Engineer: The target is acyl carrier protein from Actinomycetes.

Target sequence: MGTAEHTADVPPTDHLSGLIAEVLGVSGAELAEDAGPGVHEAWTSLKHIEVVVVLEEHYGVALSSREIRGITSIAGLRELLVAKGVAS

Starting nanobody sequence: QVQLQESGGGLVQPGGSLRLSCAASGRTPGIYTDSWFRQAPGKEREFVATARVSDGFTFYADSVQGRFTVSRDNAKNTVYLQMNSLKPEDTAVYYCAIFGREEGGRYGTYWGQGTQVTVSS

The predicted pose of the binder on its target:
């Protein structure tokens, strides 16, 4: 059954969700893995470009046009970053 | 403080061309992405094109792909938007935007005041 990481106030969000939440101006704890452009109301086309820029700067990667257009959720983005060898 | 000054807007006939410029000052280059957005009356501001500072990669909205070209002059800290084969639906106020990290680690977007592009016969 669910293992509590510990009672010491473990952050409920991971680093990726926190970066995205900062760009969108929302709480990181409020972003579900299926949140994405056009799904979460704060994730407008303007914000999508800003999210891409922040992620590229933070993780030191460059996304292609196909990759940028193909981001539909945090889960998908996490998989992309893992595949690029910059996230776990 | 970052300041953006846009120029080059105007009235042009369908099929014509315009070149927009956006000169930026007040911040060191490095982590900015330079973008163009546009807003037609009664519509939301929409993405047009972006140029990534680090490697010069460009990305375009589908509606302008093949007709518009974004470029940067890093020495002048200036971004350009060459608009060819203009159509009436390109009529809008065009905004230059720079996105990057502010002092203190927060991210921010700086906007220019906008330049009007009108495409009509």
């Amino acid at each position: 059954m669910g293992t509590a990481e510990h009672t010491a106030d473990v952050p409920p969000t991971d680093h990726l969700s926190g970066l995205i939440a900062e760009v969108l101006g929302v709480s990181g704890a409020e972003l579900a893995e299926d949140a994405g452009p056009g799904v979460h109301e704060a994730w407008t086309s303007l914000k999508h470009i800003e999210v891409v820029v922040v992620l590229e700067e933070h993780y030191g990667v460059a996304l292609s046009s196909r990759e940028i257009r193909g981001i539909t959720s945090i889960a998908g983005l996490r998989e992309l970053l893992v595949a690029k060898g910059v996230a776990s | 403080q970052v300041q953006l000054q846009e120029s080059g807007g105007g009235l042009v006939q369908p099929g014509g061309s315009l070149r927009l410029s956006c000169a930026a000052s007040g911040r060191t280059p490095g982590i900015y992405t330079d973008s163009w957005f546009r807003q037609a009356p009664g519509k939301e501001r929409e993405f047009v094109a972006t140029a990534r500072v680090s490697d010069g990669f460009t990305f375009y909205a589908d509606s302008v792909q093949g007709r518009f070209t974004v470029s940067r002059d890093n020495a002048k800290n200036t971004v350009y938007l060459q608009m060819n084969s203009l159509k009436p639906e390109d009529t809008a106020v065009y905004y230059c935007a720079i996105f990057g990290r502010e002092e203190g680690g927060r991210y921010g977007t700086y906007w220019g005041q906008g330049t009007q592009v009108t495409v009509s016969s």

Analyst: All structures and binding effects here are computed predictions that would need confirming by experiment.

Engineer: With the nanobody numbered sequentially, what does p.Phe57Gln/p.Phe99Asn/p.Tyr107Val do?

Analyst: In the binder's CDR2, Phe57 rests against target Ser64, Ser65 and Ile68. In CDR3, Phe99 covers target Glu50, Val53 and Val54, while Tyr107 touches target Glu22 and Val54 and hydrogen-bonds to Glu57. Predicted affinity decreases sharply, with no reliable pose, probably because three packing rings disappear together. The starting design stays.

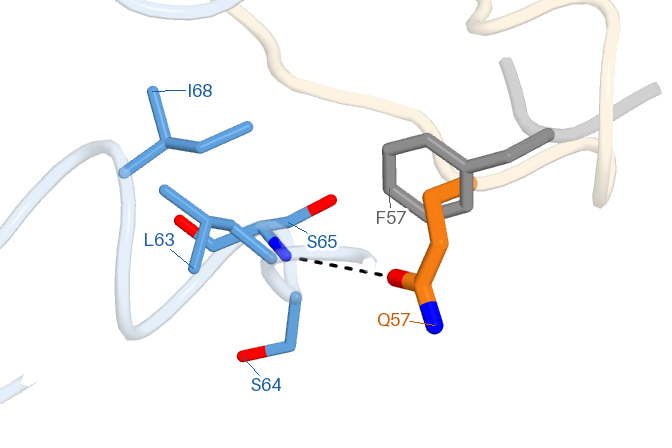
Binder p.Phe57Gln, with the old side chain gray, the new one orange, and target Ser64, Ser65 and Ile68 blue. Here and below, any dashes link polar atoms that lie close in one sampled model; the text follows the consensus of the predictions, so the two can differ.

Engineer: What about p.Tyr32Leu/p.Thr33Phe in CDR1?

Analyst: Tyr32 has no stable contact, and Thr33 touches target Val53. This variant comes out far ahead in the prediction and becomes the best design so far. Both new residues meet target Val53, with Leu32 also reaching Glu57 and Phe33 reaching Glu56. Binder Phe99 trades target Val54 for Leu46 and Ile49. The pair likely covers this helix better.

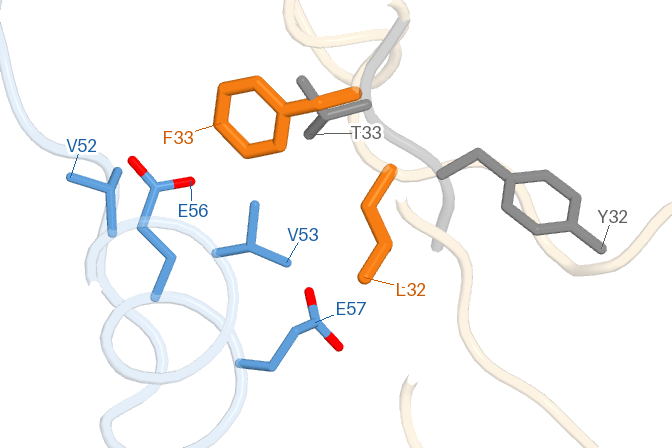
Binder p.Tyr32Leu/p.Thr33Phe beside target Val53, Glu56 and Glu57.

Engineer: And p.Phe57Leu/p.Phe59Glu?

Analyst: These CDR2 rings share target Ser65 and Ile68, and Phe59 also touches target Ile49 and Arg69. The calculation strongly disfavors the variant and finds no dependable pose. Shrinking one ring and putting charge beside isoleucines may spoil the packing.

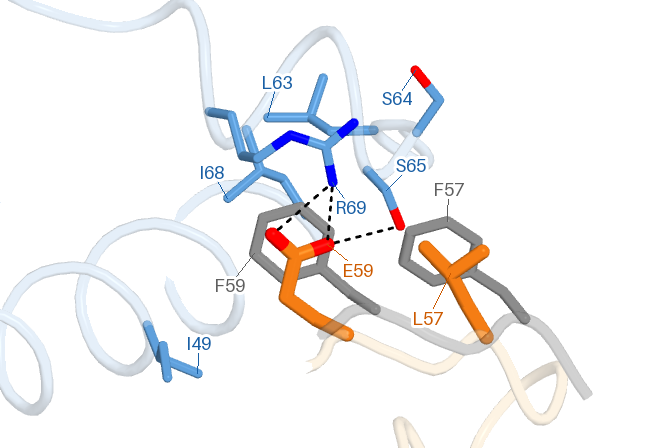
Binder p.Phe57Leu/p.Phe59Glu near target Ile49, Ser65, Ile68 and Arg69.

Engineer: How does p.Phe33Arg/p.Arg52Lys fare?

Analyst: Phe33 lies against target Val53 and Glu56. CDR2's Arg52 forms a salt bridge with target Glu56, touches Ala62 and hydrogen-bonds to the Leu63 backbone. The pair is predicted to weaken binding. Both replacements bridge to Glu56, but the Ala62 and Leu63 contacts vanish, and binder Phe57 loses target Ile68. Charge alone seems insufficient.

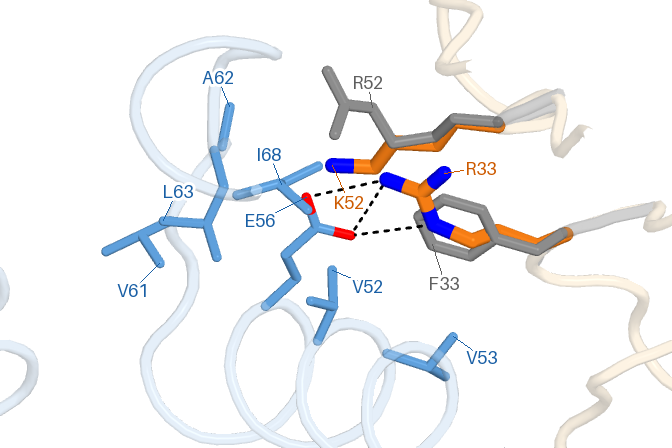
Binder p.Phe33Arg/p.Arg52Lys with target Val53, Glu56, Ala62 and Leu63.

Engineer: What happens with p.Leu32Met/p.Phe59Ser?

Analyst: Leu32 touches target Val53 and Glu57, and Phe59 spans target Ile49, Ser65, Ile68 and Arg69. By the model, this variant is much less likely to bind. No convincing pose emerges. Serine probably cannot fill the ring's space, though methionine may contribute too.

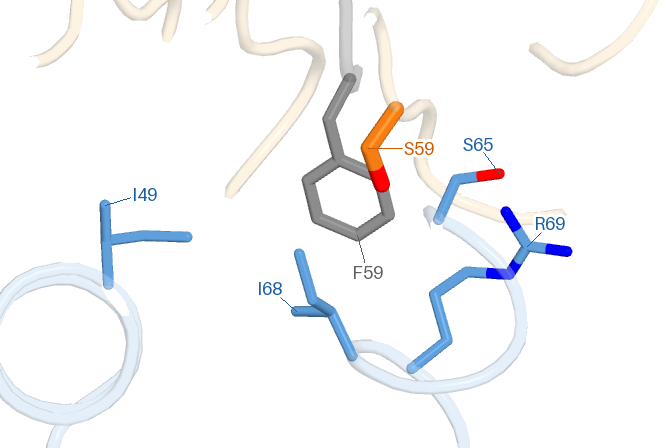
Binder p.Phe59Ser among target Ile49, Ser65, Ile68 and Arg69.

Engineer: And p.Leu32Ile/p.Tyr107Phe?

Analyst: Leu32 sits on target Val53 and Glu57, and Tyr107 on target Val54 and Glu57. Predicted affinity increases, so both mutations carry forward. Ile32 keeps the same partners, while Phe107 has no lasting contact, which leaves the gain unexplained.

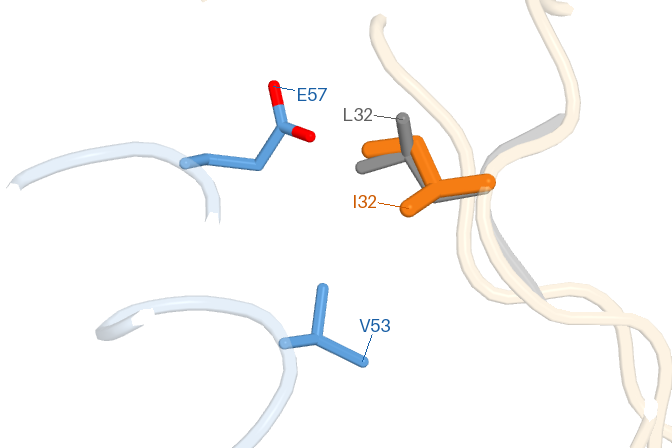
Binder p.Leu32Ile beside target Val53 and Glu57.

Engineer: What does p.Phe59Tyr/p.Phe99Trp do?

Analyst: Phe59 occupies its patch around target Ile68, and Phe99 touches target Leu46, Ile49, Glu50 and Val53. The variant comes out behind in the prediction. Tyr59 keeps its contacts, but target Leu46 meets binder Arg45 instead of Trp99, and binder Ile32 loses target Val53. Bulkier rings may disturb the fit.

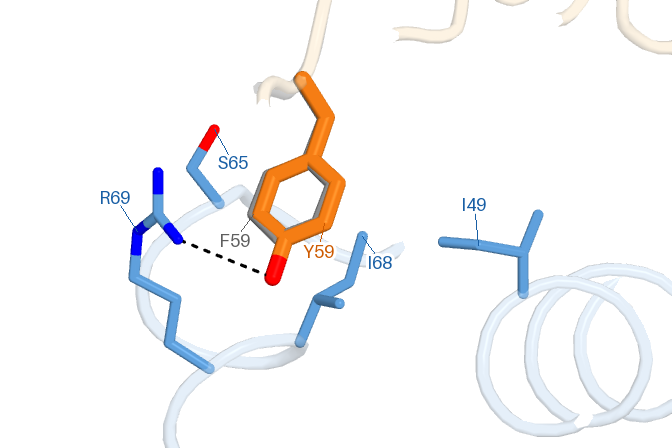
Binder p.Phe59Tyr with target Ile49, Ser65, Ile68 and Arg69.

Engineer: How about p.Ile32Leu/p.Asp34Met/p.Phe107Ile?

Analyst: Of these, only Ile32 has consistent contacts, with target Val53 and Glu57. The calculation favors this variant, making it the best design so far. Ile107 reaches target Val54 and Glu57, Leu32 keeps only Glu57, and binder Arg45 gains target Leu46. Restored packing at 107 may help, although Met34 could act indirectly despite lacking a stable contact.

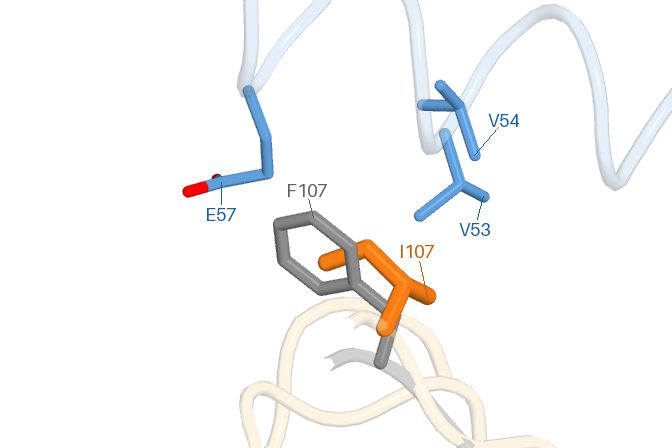
Binder p.Phe107Ile near target Val53, Val54 and Glu57.

Engineer: And p.Arg106Ser/p.Thr109Ala in CDR3?

Analyst: Arg106 forms a salt bridge with target Glu22, and Thr109 grazes target Glu50. Predicted affinity is essentially unchanged, and the mutations are not kept. Both contacts disappear, and binder Phe99 loses target Ile49, suggesting these interactions are dispensable.

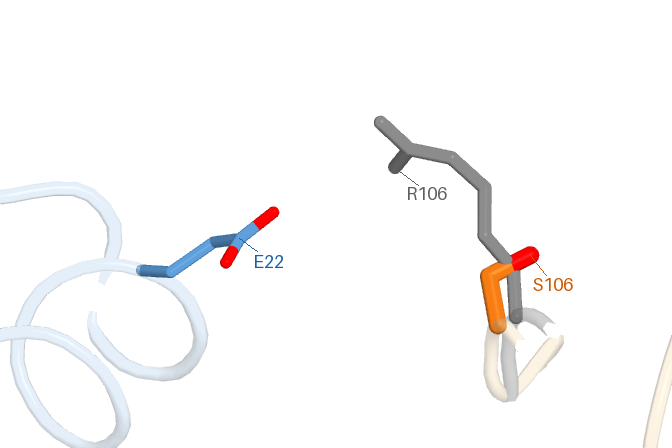
Binder p.Arg106Ser beside target Glu22.

Engineer: What follows from p.Arg52Tyr/p.Phe99His?

Analyst: Arg52 engages target Glu56, Ala62 and Leu63, while Phe99 covers target Ile49, Glu50 and Val53. The pair is predicted to weaken binding greatly, and no trustworthy pose results. Losing the salt bridge and making a packing ring more polar could both matter.

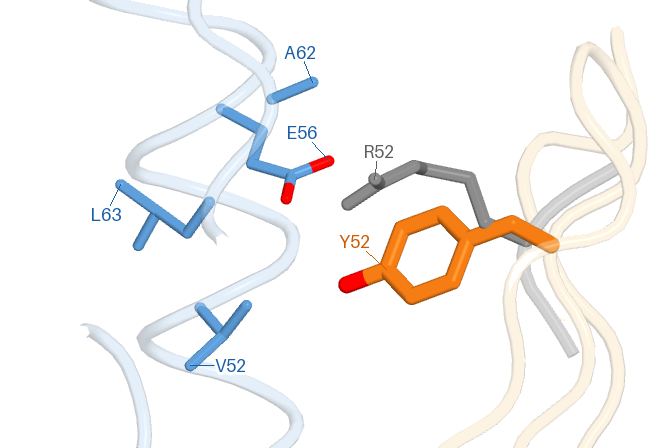
Binder p.Arg52Tyr, overlaid on the earlier pose, near target Glu56, Ala62 and Leu63.

Engineer: What about p.Phe33Arg/p.Ile107Tyr?

Analyst: Phe33 meets target Val53 and Glu56, and Ile107 meets target Val54 and Glu57. This variant falls far behind in the prediction. Arg33 keeps Val53 and bridges to Glu56, and Tyr107 retains both partners. However, binder Arg45, Arg52 and Phe57 lose packing against target Leu46, Glu56 and Ile68, respectively. A second arginine near Glu56 may unsettle its neighbors.

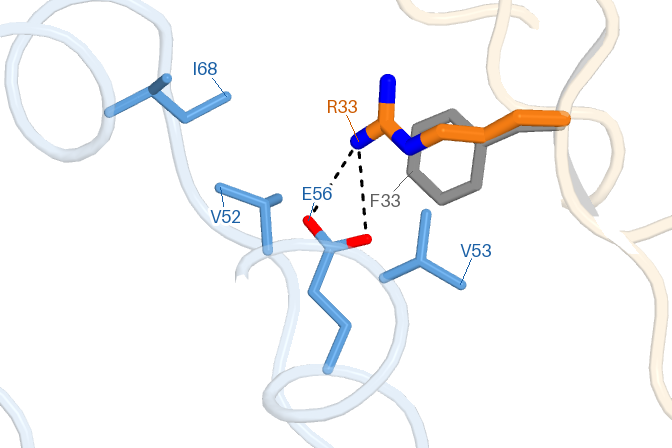
Binder p.Phe33Arg with target Val53, Glu56 and Ile68.

Engineer: And p.Phe57Tyr/p.Thr58Asn/p.Thr109Pro?

Analyst: Phe57 lies on target Ser64, Ser65 and Ile68, while Thr58 brushes target Ser65 and Thr109 target Glu50. Predicted affinity decreases steeply. Tyr57 loses Ile68, Asn58 has no persistent contact, and Pro109 still skims Glu50. The added hydroxyl or proline's backbone constraint might be responsible.

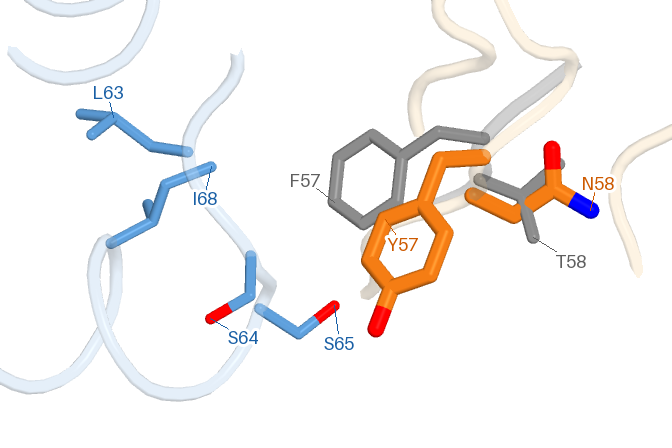
Binder p.Phe57Tyr/p.Thr58Asn near target Ser64, Ser65 and Ile68.

Engineer: How does p.Arg52Gln/p.Arg106Glu fare?

Analyst: These arginines pair with target Glu56 and Glu22, respectively. The variant is heavily disfavored by the calculation and lacks a reliable pose. Since an earlier variant tolerates losing Arg106, the likelier causes are losing Arg52 or adding negative charge near an acidic surface.

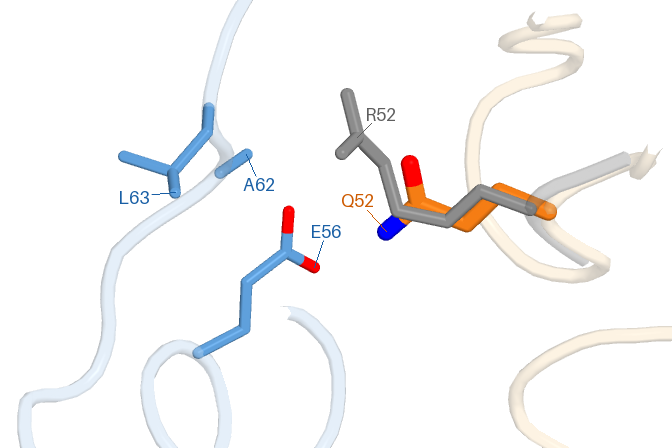
Binder p.Arg52Gln, overlaid on the earlier pose, beside target Glu56, Ala62 and Leu63.

Engineer: And p.Leu32Phe/p.Arg52Asn?

Analyst: Leu32 touches target Glu57, and Arg52 links target Glu56 with the loop at Leu63. The model rates binding far less likely and cannot place the nanobody with confidence. Neutral asparagine is probably too short for that link, though Phe32's effect cannot be separated.

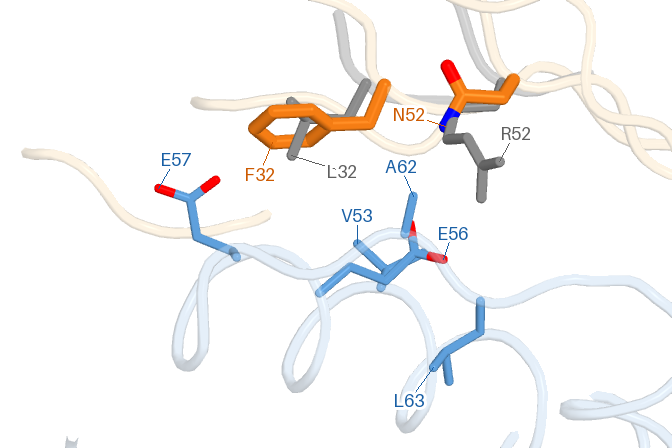
Binder p.Leu32Phe/p.Arg52Asn with target Glu56, Glu57 and Leu63.

Engineer: What does p.Arg52Tyr/p.Arg101Glu do?

Analyst: Arg52 bridges to target Glu56, and CDR3's Arg101 to target Glu57. Predicted affinity decreases greatly, with no credible pose. Neither replacement can form those bridges, and binder Glu101 probably repels the acidic helix.

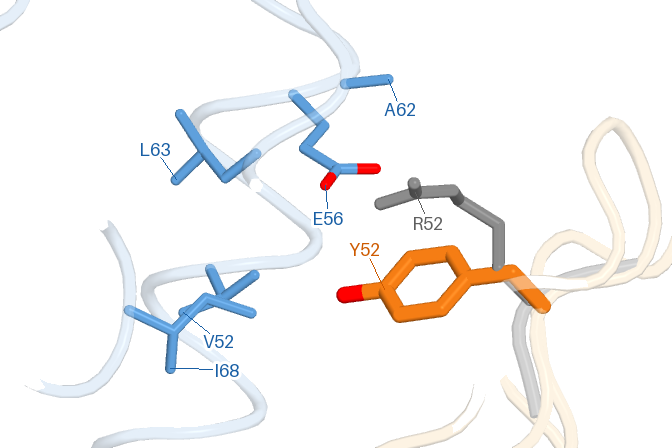
Binder p.Arg52Tyr, overlaid on the earlier pose, with target Glu56, Leu63 and Ile68.

Engineer: How about p.Arg52Ile/p.Ile107Tyr?

Analyst: Arg52 holds target Glu56, Ala62 and Leu63, and Ile107 contacts target Val54 and Glu57. The prediction puts this variant far behind. Ile52 touches only target Val53, and binder Phe33 shifts from target Glu56 toward Leu46 and Ile49. Tyr107 hydrogen-bonds to Glu57, which apparently cannot offset the missing arginine.

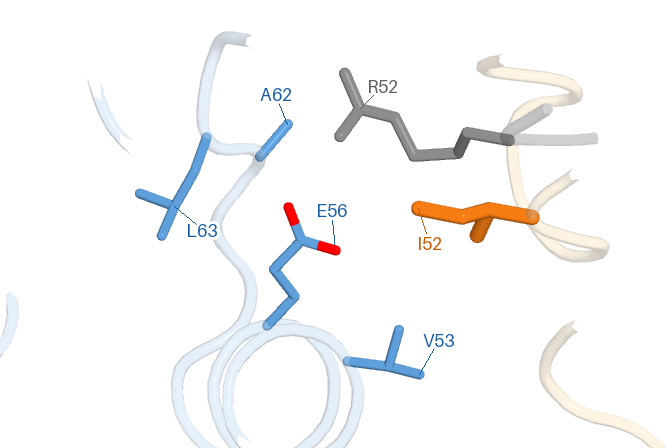
Binder p.Arg52Ile near target Val53, Glu56 and Leu63.

Engineer: And p.Leu32Tyr/p.Ile107Leu?

Analyst: Both residues touch target Glu57, and Ile107 also meets target Val54. The mutations are predicted to weaken binding. Tyr32 keeps Glu57, while Leu107 exchanges it for target Val53. Side-chain shape may matter, but the contacts offer no clear explanation.

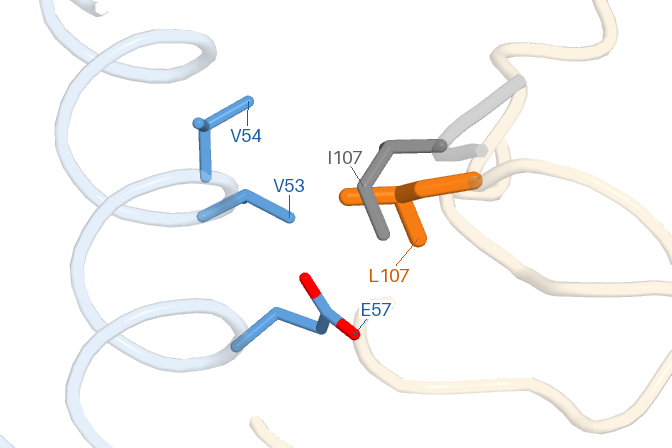
Binder p.Ile107Leu beside target Val53, Val54 and Glu57.

Engineer: What happens with p.Leu32Ile/p.Arg52Asp/p.Ile107Met?

Analyst: Leu32 and Ile107 share target Glu57, and Arg52 pairs with target Glu56. The calculation strongly disfavors this variant, which docks differently. Ile32 meets target Ser65, Met107 meets target Val53, and Asp52 bonds with target Ser65 and Arg69. Repulsion between Asp52 and Glu56 may drive the move.

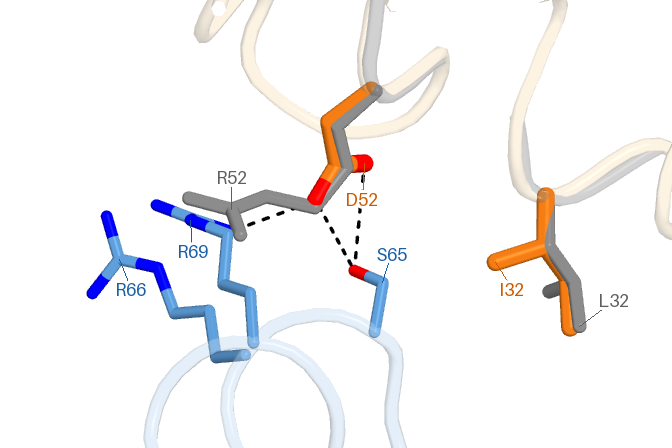
Binder p.Leu32Ile/p.Arg52Asp near target Ser65, Arg66 and Arg69, with the earlier binder overlaid on the new pose.

Engineer: Which design is best overall?

Analyst: The one carrying p.Tyr32Leu/p.Thr33Phe/p.Asp34Met/p.Tyr107Ile comes out far ahead of the start in the prediction, with a confidently modelled interface.

Final sequence: QVQLQESGGGLVQPGGSLRLSCAASGRTPGILFMSWFRQAPGKEREFVATARVSDGFTFYADSVQGRFTVSRDNAKNTVYLQMNSLKPEDTAVYYCAIFGREEGGRIGTYWGQGTQVTVSS

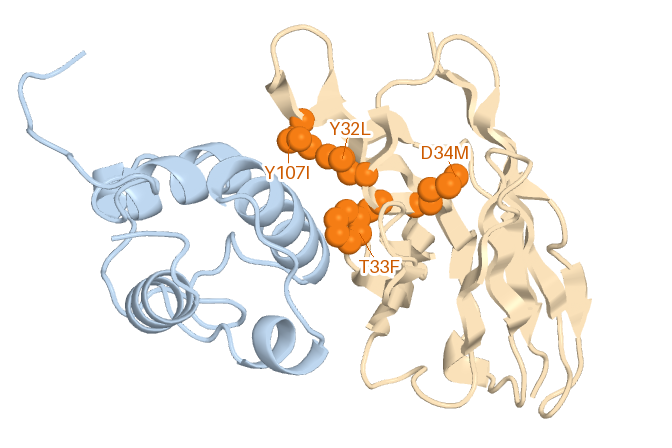
The final complex, with the target pale blue, the binder pale orange and side chains differing from the start as orange spheres.

Engineer: What does this target want from a binder?

Analyst: The mutations come in groups, so individual roles are inferred. The predictions favor hydrophobic cover for target Leu46, Ile49, Val53, Val54 and Ile68, with positive partners for Glu56 and Glu57. On the binder, that means phenylalanines at 33, 57, 59 and 99, alongside framework Phe37, Phe47 and Trp111. Leucine or isoleucine suits 32, and the best combination has isoleucine at 107 and arginine at 101. Arginine at 52 looks especially valuable, reaching both a target carboxylate and the loop backbone. The predictions disfavor variants that replace it, swap the central rings for smaller or more polar residues, put arginine at 33, or point acidic side chains at the target's glutamates.